Designing a minibinder against a Pseudomonadota cyclase

A leucine in an early strand, just ahead of a proline-containing loop, marks the site considered here on a cyclase from Pseudomonadota. Further strands and a helix lie nearby. Every structure and every binding verdict below comes from computation rather than experiment.

Target sequence: MPQVSKSVLLPYSPAQMYALVEGIESYPEFLPWCAASRVHRRTEAETEATIELAFKGVRQSFTTVNANQAPTEIRLALKDGPFSRLQGQWRFIALGDAGCKVSFELQYDFASRAVAALIGSAFEKITATLLDAFVTRADSVYGSAA

Starting binder, 71 residues: MEFRFNPRVSYYYRKLARAARKSGIDDRYLLPFVKREFRRNYPGDSDDEDANERFVKILKKFVKALKEEDQ

Here is the predicted structure of the unmutated complex.
């Protein structure tokens, strides 16, 4: 069963990092694999959105319903997509007044062996580089030319 | 910009690295983070003892916060 678990330190607040991750509409701007994103509904506690992947010849869409707890947590659950199971968690942990620890965990299984053969390599690369992309985006949006 | 060697800074960098590893932080993200914070605190002169002490204080804050998060 595949599992992703990564954490980073950033000199930005939990609220700042939460806002980047919750801002799904902006994903195509900085995630190279994200061809499109569409938010179907959003409340303070919940966001339903579809992500279109286009990477290394793979084109796929999946929809999640995210449970939001600002500014500390976003939990992802699969609503529709080429997975039999997908669930994930972002955590944004204050490190005093110095910054934030951002953690991302993901668990998933593809819907079939055929789906795994078609998209598995691309999806593994996407999830392995996801946090790198958010670090770069955070520096671009919140970083100063110090 | 390269990480500047200073014995006190190196000592606390190693403490931060140990705390970060226990907290599940990938080494690939730790060094770029430390370099960015170093640049913010040493904009032009890495031999300034006051700047070294300010940077050590920053490293200590992260070490403390990571250990408390483990609680």

Replacements are always in the binder, and the residues they contact are the target's. The starting design, which has no reliable modelled pose, is the first running best.

The first round changes loop residue Asn6 to Ser and, in helix 2, Arg36 to Lys and Asn41 to Leu. None has known contacts. Against the running best, the variant loses on predicted affinity. Its pose is also unresolved, so contacts offer no explanation.

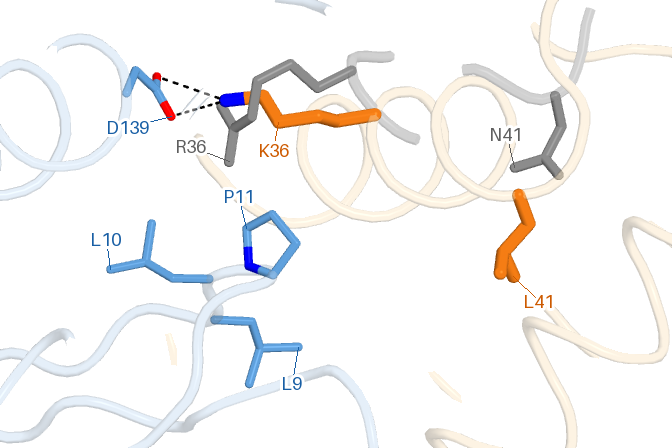
Arg36 to Lys and Asn41 to Leu near target Leu9, Leu10, Pro11 and Asp139, with old side chains gray, new ones orange and target residues blue. These views use one predicted model apiece and draw its polar contacts as dashes; only those that persist from model to model count as bonds in the text.

The next round pairs Arg36 to Lys with Leu16 to Lys in helix 1 and Glu69 to Asp in helix 3, again without known contacts. The set impairs predicted binding, and the pose stays uncertain.

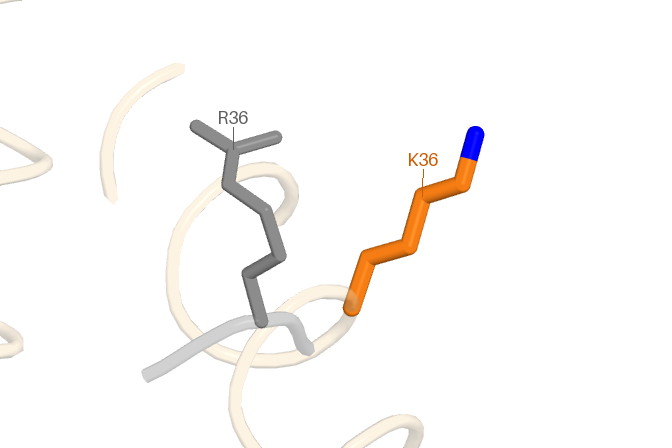
Arg36 to Lys, with the old binder laid onto the new pose and no target residue close enough to draw.

Ser23 to Thr in helix 1 and Arg36 to Asn come next, on the same unplaced binder. The variant's predicted binding underperforms the running best, still with no dependable interface to interpret.

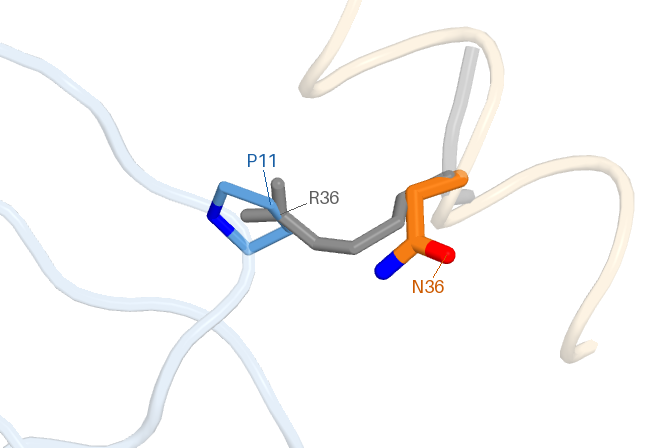
Arg36 to Asn near target Pro11, with the old binder laid onto the new pose.

Another round takes Glu37 to Ala in helix 2, and Phe62 to Val and Ala65 to Lys in helix 3, all without established contacts. The variant wins on predicted affinity by a wide margin and becomes the running best. A pose emerges, with Ala37 against target Ala98 and both Val62 and Lys65 against Leu95. Smaller side chains at 37 and 62 may let the helices approach, though the credit belongs to the set.

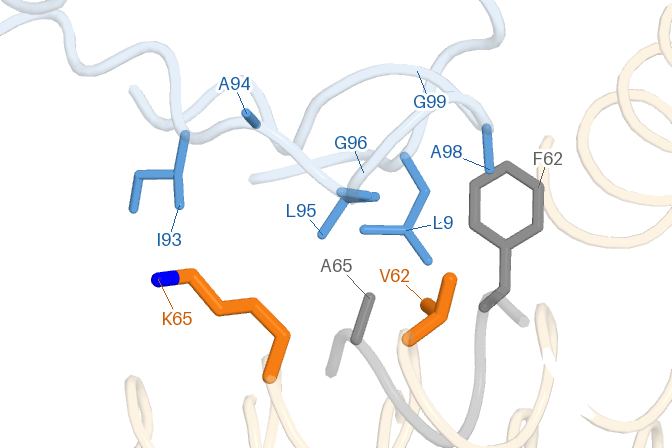
Phe62 to Val and Ala65 to Lys near target Leu9, Ile93, Leu95 and Ala98.

Tyr29 to Asp, Phe33 to Trp and Ala37 to Lys follow, all in helix 2. Tyr29 rests on target Val8 and Val135 and hydrogen-bonds to Asp132. Phe33 covers Leu9, Leu10, Pro11, Leu95 and Ala98, and Ala37 meets Ala98. The set severely impairs predicted binding. Asp29 puts negative charge beside Asp132, Trp33 keeps only Leu9 and Leu10, and Lys37 shifts to Pro11. Binder Arg28 also loses its salt bridge to Asp132. Repulsion and poorer fit probably both contribute.

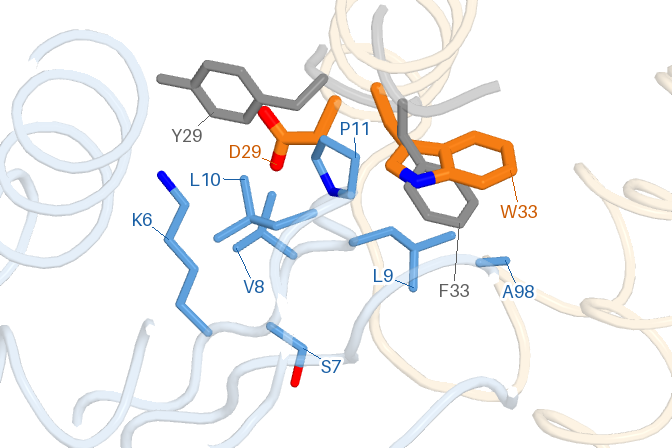
Phe33 to Trp and Tyr29 to Asp near target Val8, Leu9, Leu10, Pro11 and Ala98.

The next replacements are Asp26 to His and Glu69 to Ile. Asp26, in a loop, makes a backbone-to-backbone hydrogen bond with target Ser7 but lies near the like-charged Asp132. Glu69 forms a salt bridge with Arg91 and leans on Ile93. Predicted binding underperforms the running best. His26 only grazes Ser7, and Ile69 keeps just Ile93. The lost polar contacts may outweigh any relief from repulsion.

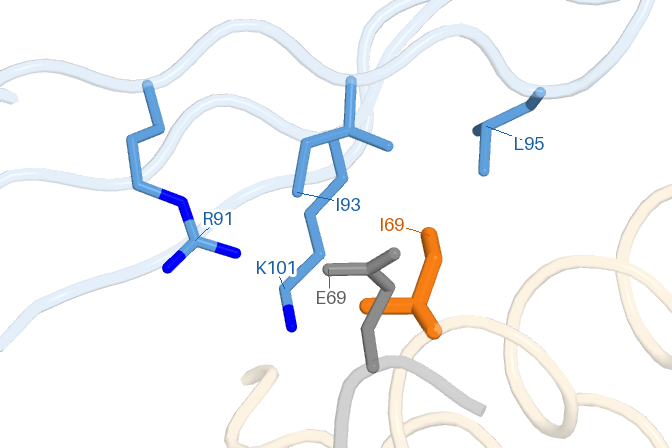
Glu69 to Ile near target Arg91, Ile93, Leu95 and Lys101.

Tyr29 to His then joins Lys65 to Leu and Leu66 to Met. Tyr29 spans target Val8, Val135 and Asp132, while Lys65 touches Leu95 and Leu66 touches Leu9. The variant loses heavily on predicted affinity. The packing partners all remain, but His29 lacks the hydrogen bond to Asp132, a possible cause that this round cannot isolate.

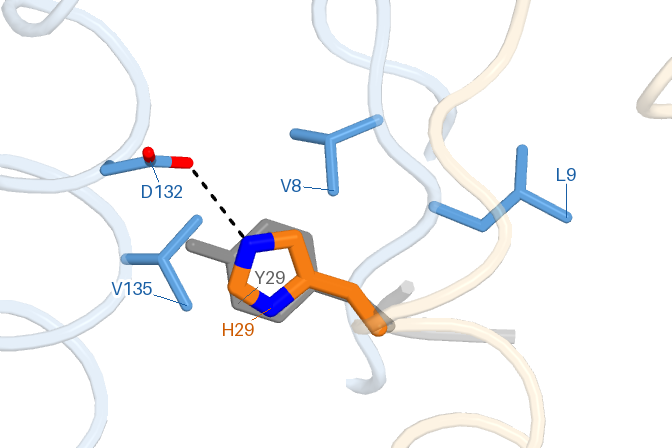
Tyr29 to His near target Val8, Leu9, Asp132 and Val135.

Asp26 to Asn, Tyr29 to Val and Glu69 to Tyr alter the residues bonded to target Ser7, Asp132 and Arg91, respectively. Together they greatly impair predicted binding. No trustworthy pose remains, perhaps because several polar anchors are disturbed at once.

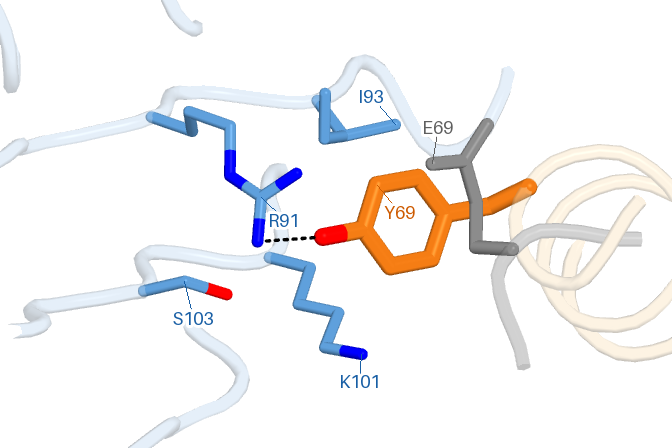
Glu69 to Tyr near target Arg91, Ile93 and Lys101.

The following round changes Asp27 to Gln and Leu66 to Val. Asp27 has no steady contact, and Leu66 lies against target Leu9. Predicted binding outperforms the running best, and both are carried forward. Val66 still meets Leu9 and Gln27 stays clear, while binder Glu69 loses its salt bridge and Arg40 its contact with Pro11. These contacts do not explain the gain, though shedding negative charge near an acidic patch could help.

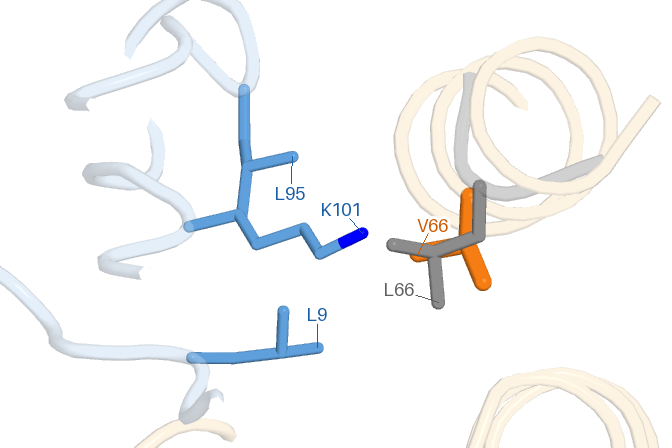
Leu66 to Val near target Leu9, Leu95 and Lys101.

Next are Arg28 to Phe, Phe33 to Gln and Arg39 to Phe. Arg28 pairs with target Asp132, Phe33 covers the patch around Leu9, and Arg39 has no steady partner. The variant loses by a large margin on predicted affinity. The pose becomes uncertain, plausibly because a salt bridge and a broad nonpolar contact go together.

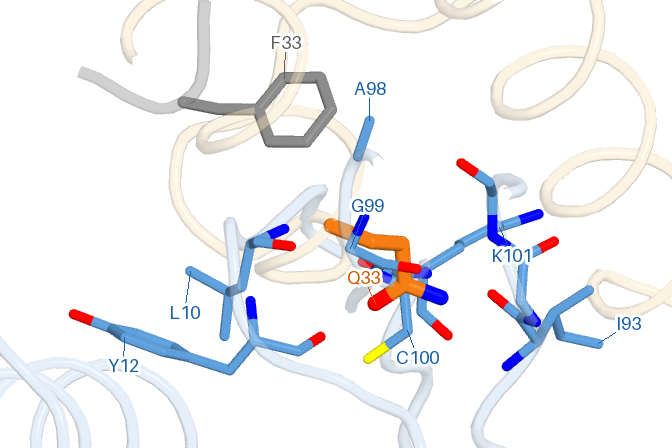
Phe33 to Gln near target Leu10, Leu95 and Ala98, with the variant laid onto the earlier design's pose.

Tyr29 to Ser, Phe33 to Ile and Arg36 to Leu replace both aromatics on the target's Val8 to Pro11 stretch and an arginine touching Pro11. The set sharply impairs predicted binding and leaves no reliable pose. The smaller side chains probably cannot cover the same surface.

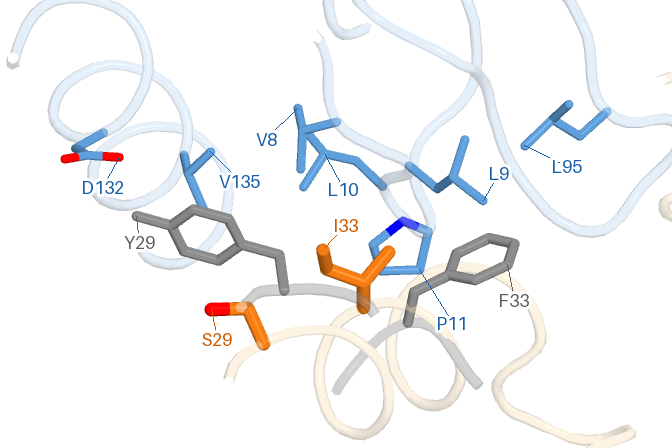
Phe33 to Ile and Tyr29 to Ser near target Val8, Leu9, Pro11 and Asp132, with the variant laid onto the earlier design's pose.

Arg28 to His and Tyr29 to Trp change both residues bonded to target Asp132, while Lys65 to Phe changes one on Leu95. Predicted binding falls far short of the running best. Trp29 retains the tyrosine's packing and hydrogen bond, so those alone are not enough. His28 loses the salt bridge, and Phe65 extends to Gly96 as binder Val62 leaves Leu95. Lost charge pairing or added bulk may be responsible.

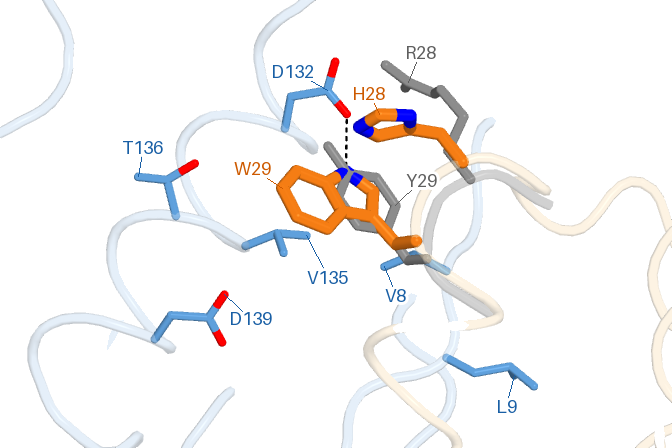
Tyr29 to Trp and Arg28 to His near target Val8, Asp132 and Val135.

Arg28 to Asn comes next with Arg40 to Ile. The former arginine pairs with target Asp132, and the latter hydrogen-bonds to the Ala98 backbone. The variant loses on predicted affinity. Asn28 has no steady contact and Ile40 merely brushes Pro11, suggesting that the arginines' reach and polarity are useful.

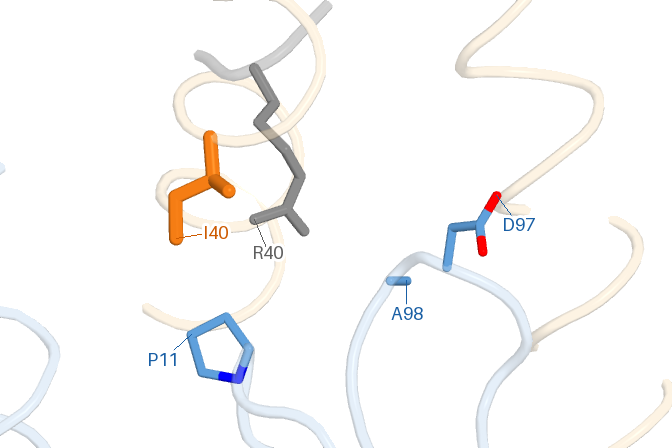
Arg40 to Ile near target Pro11, Asp97 and Ala98.

Ile25 to Met, Tyr29 to His and Val66 to Trp follow. Loop residue Ile25 nestles against target Ser7, Val8, Leu9 and Lys101, Tyr29 bonds to Asp132, and Val66 meets Leu9. The set badly impairs predicted binding, leaving the pose unresolved. Tryptophan may crowd Leu9, and His29 has already appeared in a large loss.

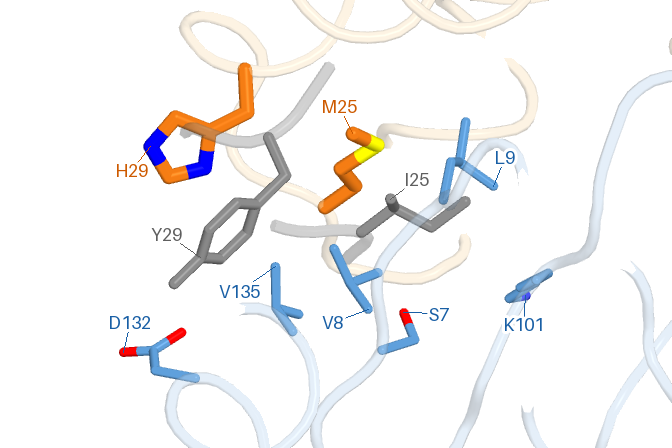
Ile25 to Met and Tyr29 to His near target Ser7, Val8, Leu9 and Asp132.

Ala19 to Leu in helix 1 accompanies Arg36 to Lys and Asn41 to Leu. Of the old residues, only Arg36 has a steady contact, with target Pro11. Predicted binding outperforms the running best, and all three are kept. Lys36 adds a salt bridge to Asp139, Leu41 reaches Asp97, and binder Glu69 regains Arg91, while Leu19 makes no steady contact. The replacements at 36 and 41 were part of the first round's loss, so any benefit probably depends on an established pose.

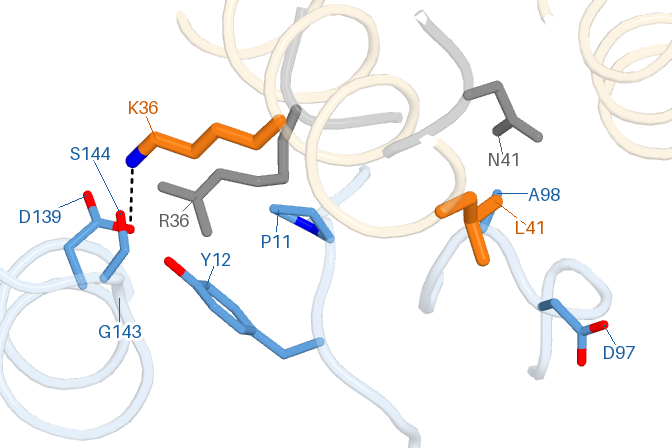
Arg36 to Lys and Asn41 to Leu near target Pro11, Asp97 and Asp139.

Another round tests Arg28 to Lys, Val34 to Ala and Glu69 to Asp. Arg28 pairs with target Asp132, Val34 has no steady partner, and Glu69 meets Arg91 and Ile93. The variant roughly ties on predicted affinity, and the running best stands. Both salt bridges survive, and Asp69 adds one to Lys101. Preserved charge probably explains the tolerance.

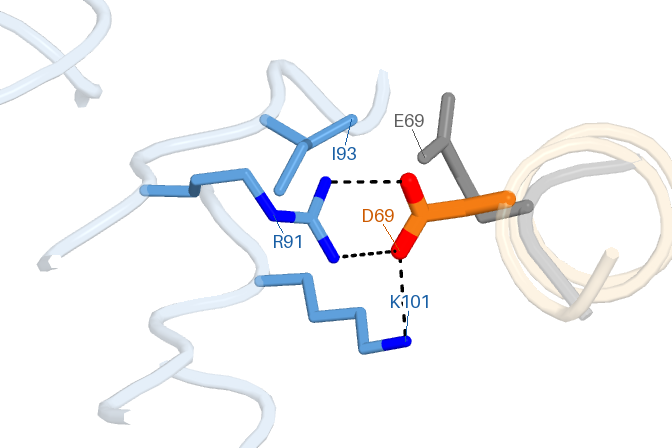
Glu69 to Asp near target Arg91, Ile93 and Lys101.

Tyr29 to Gly, Ala37 to Met and Val66 to Ile alter contacts with target Val8, Val135 and Asp132, with Ala98, and with Leu9, respectively. The set strongly impairs predicted binding. Gly29 only skims Leu9. Met37 and Ile66 keep their partners, but binder Phe33 and Arg40 lose Ala98. The missing ring likely hurts, and methionine may push the target loop away.

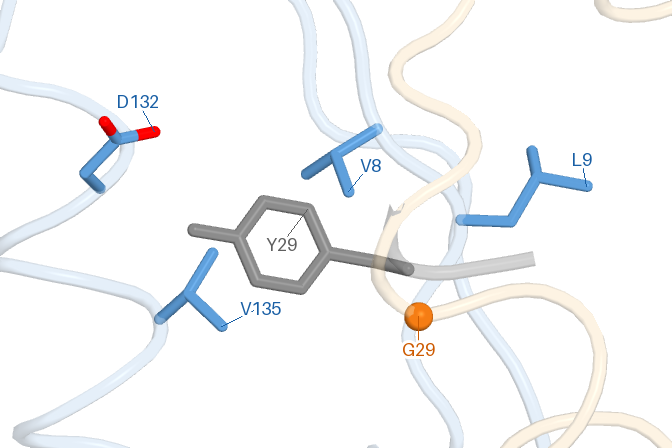
Tyr29 to Gly near target Val8, Leu9, Asp132 and Val135.

The best design overall carries Ala19 to Leu, Asp27 to Gln, Arg36 to Lys, Glu37 to Ala, Asn41 to Leu, Phe62 to Val, Ala65 to Lys and Leu66 to Val. Its modelled interface is confident, and its predicted binding is far better than the start's.

Final sequence: MEFRFNPRVSYYYRKLARLARKSGIDQRYLLPFVKKAFRRLYPGDSDDEDANERFVKILKKVVKKVKEEDQ

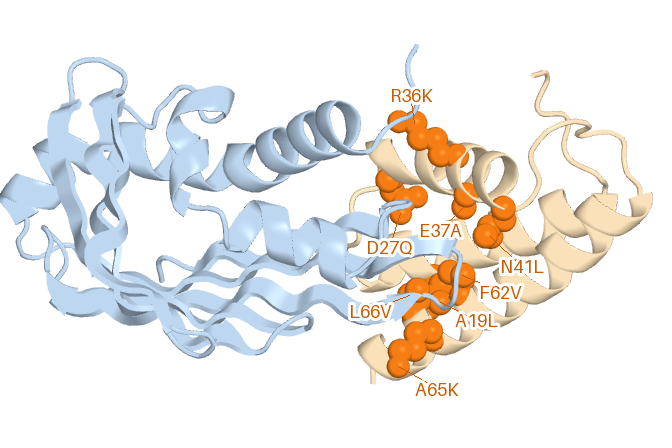
The final complex, with the target pale blue, the binder pale orange and side chains that differ from the start as orange spheres.

The predictions favor nonpolar cover around target Leu9, supplied by binder Leu16, Ile25, Leu30, Phe33 and Val66. They favor keeping Phe33 and Tyr29, the latter for both its ring and its hydrogen bond to Asp132. Every variant replacing either fares far worse, although always alongside other replacements. Small side chains suit 37, 62 and 66, with Lys65 beside target Leu95.

Around this core, the predictions favor arginine or lysine at 28 for Asp132, lysine at 36 for Asp139, and an acid at 69 for Arg91. They also favor keeping Arg40 on the backbone of Asp97 and Ala98, Leu41 against Asp97, and the Asp26 backbone bond to Ser7. They argue against more negative charge near Asp132, bulk at 37 or 66, and trading the charged contacts for neutral side chains.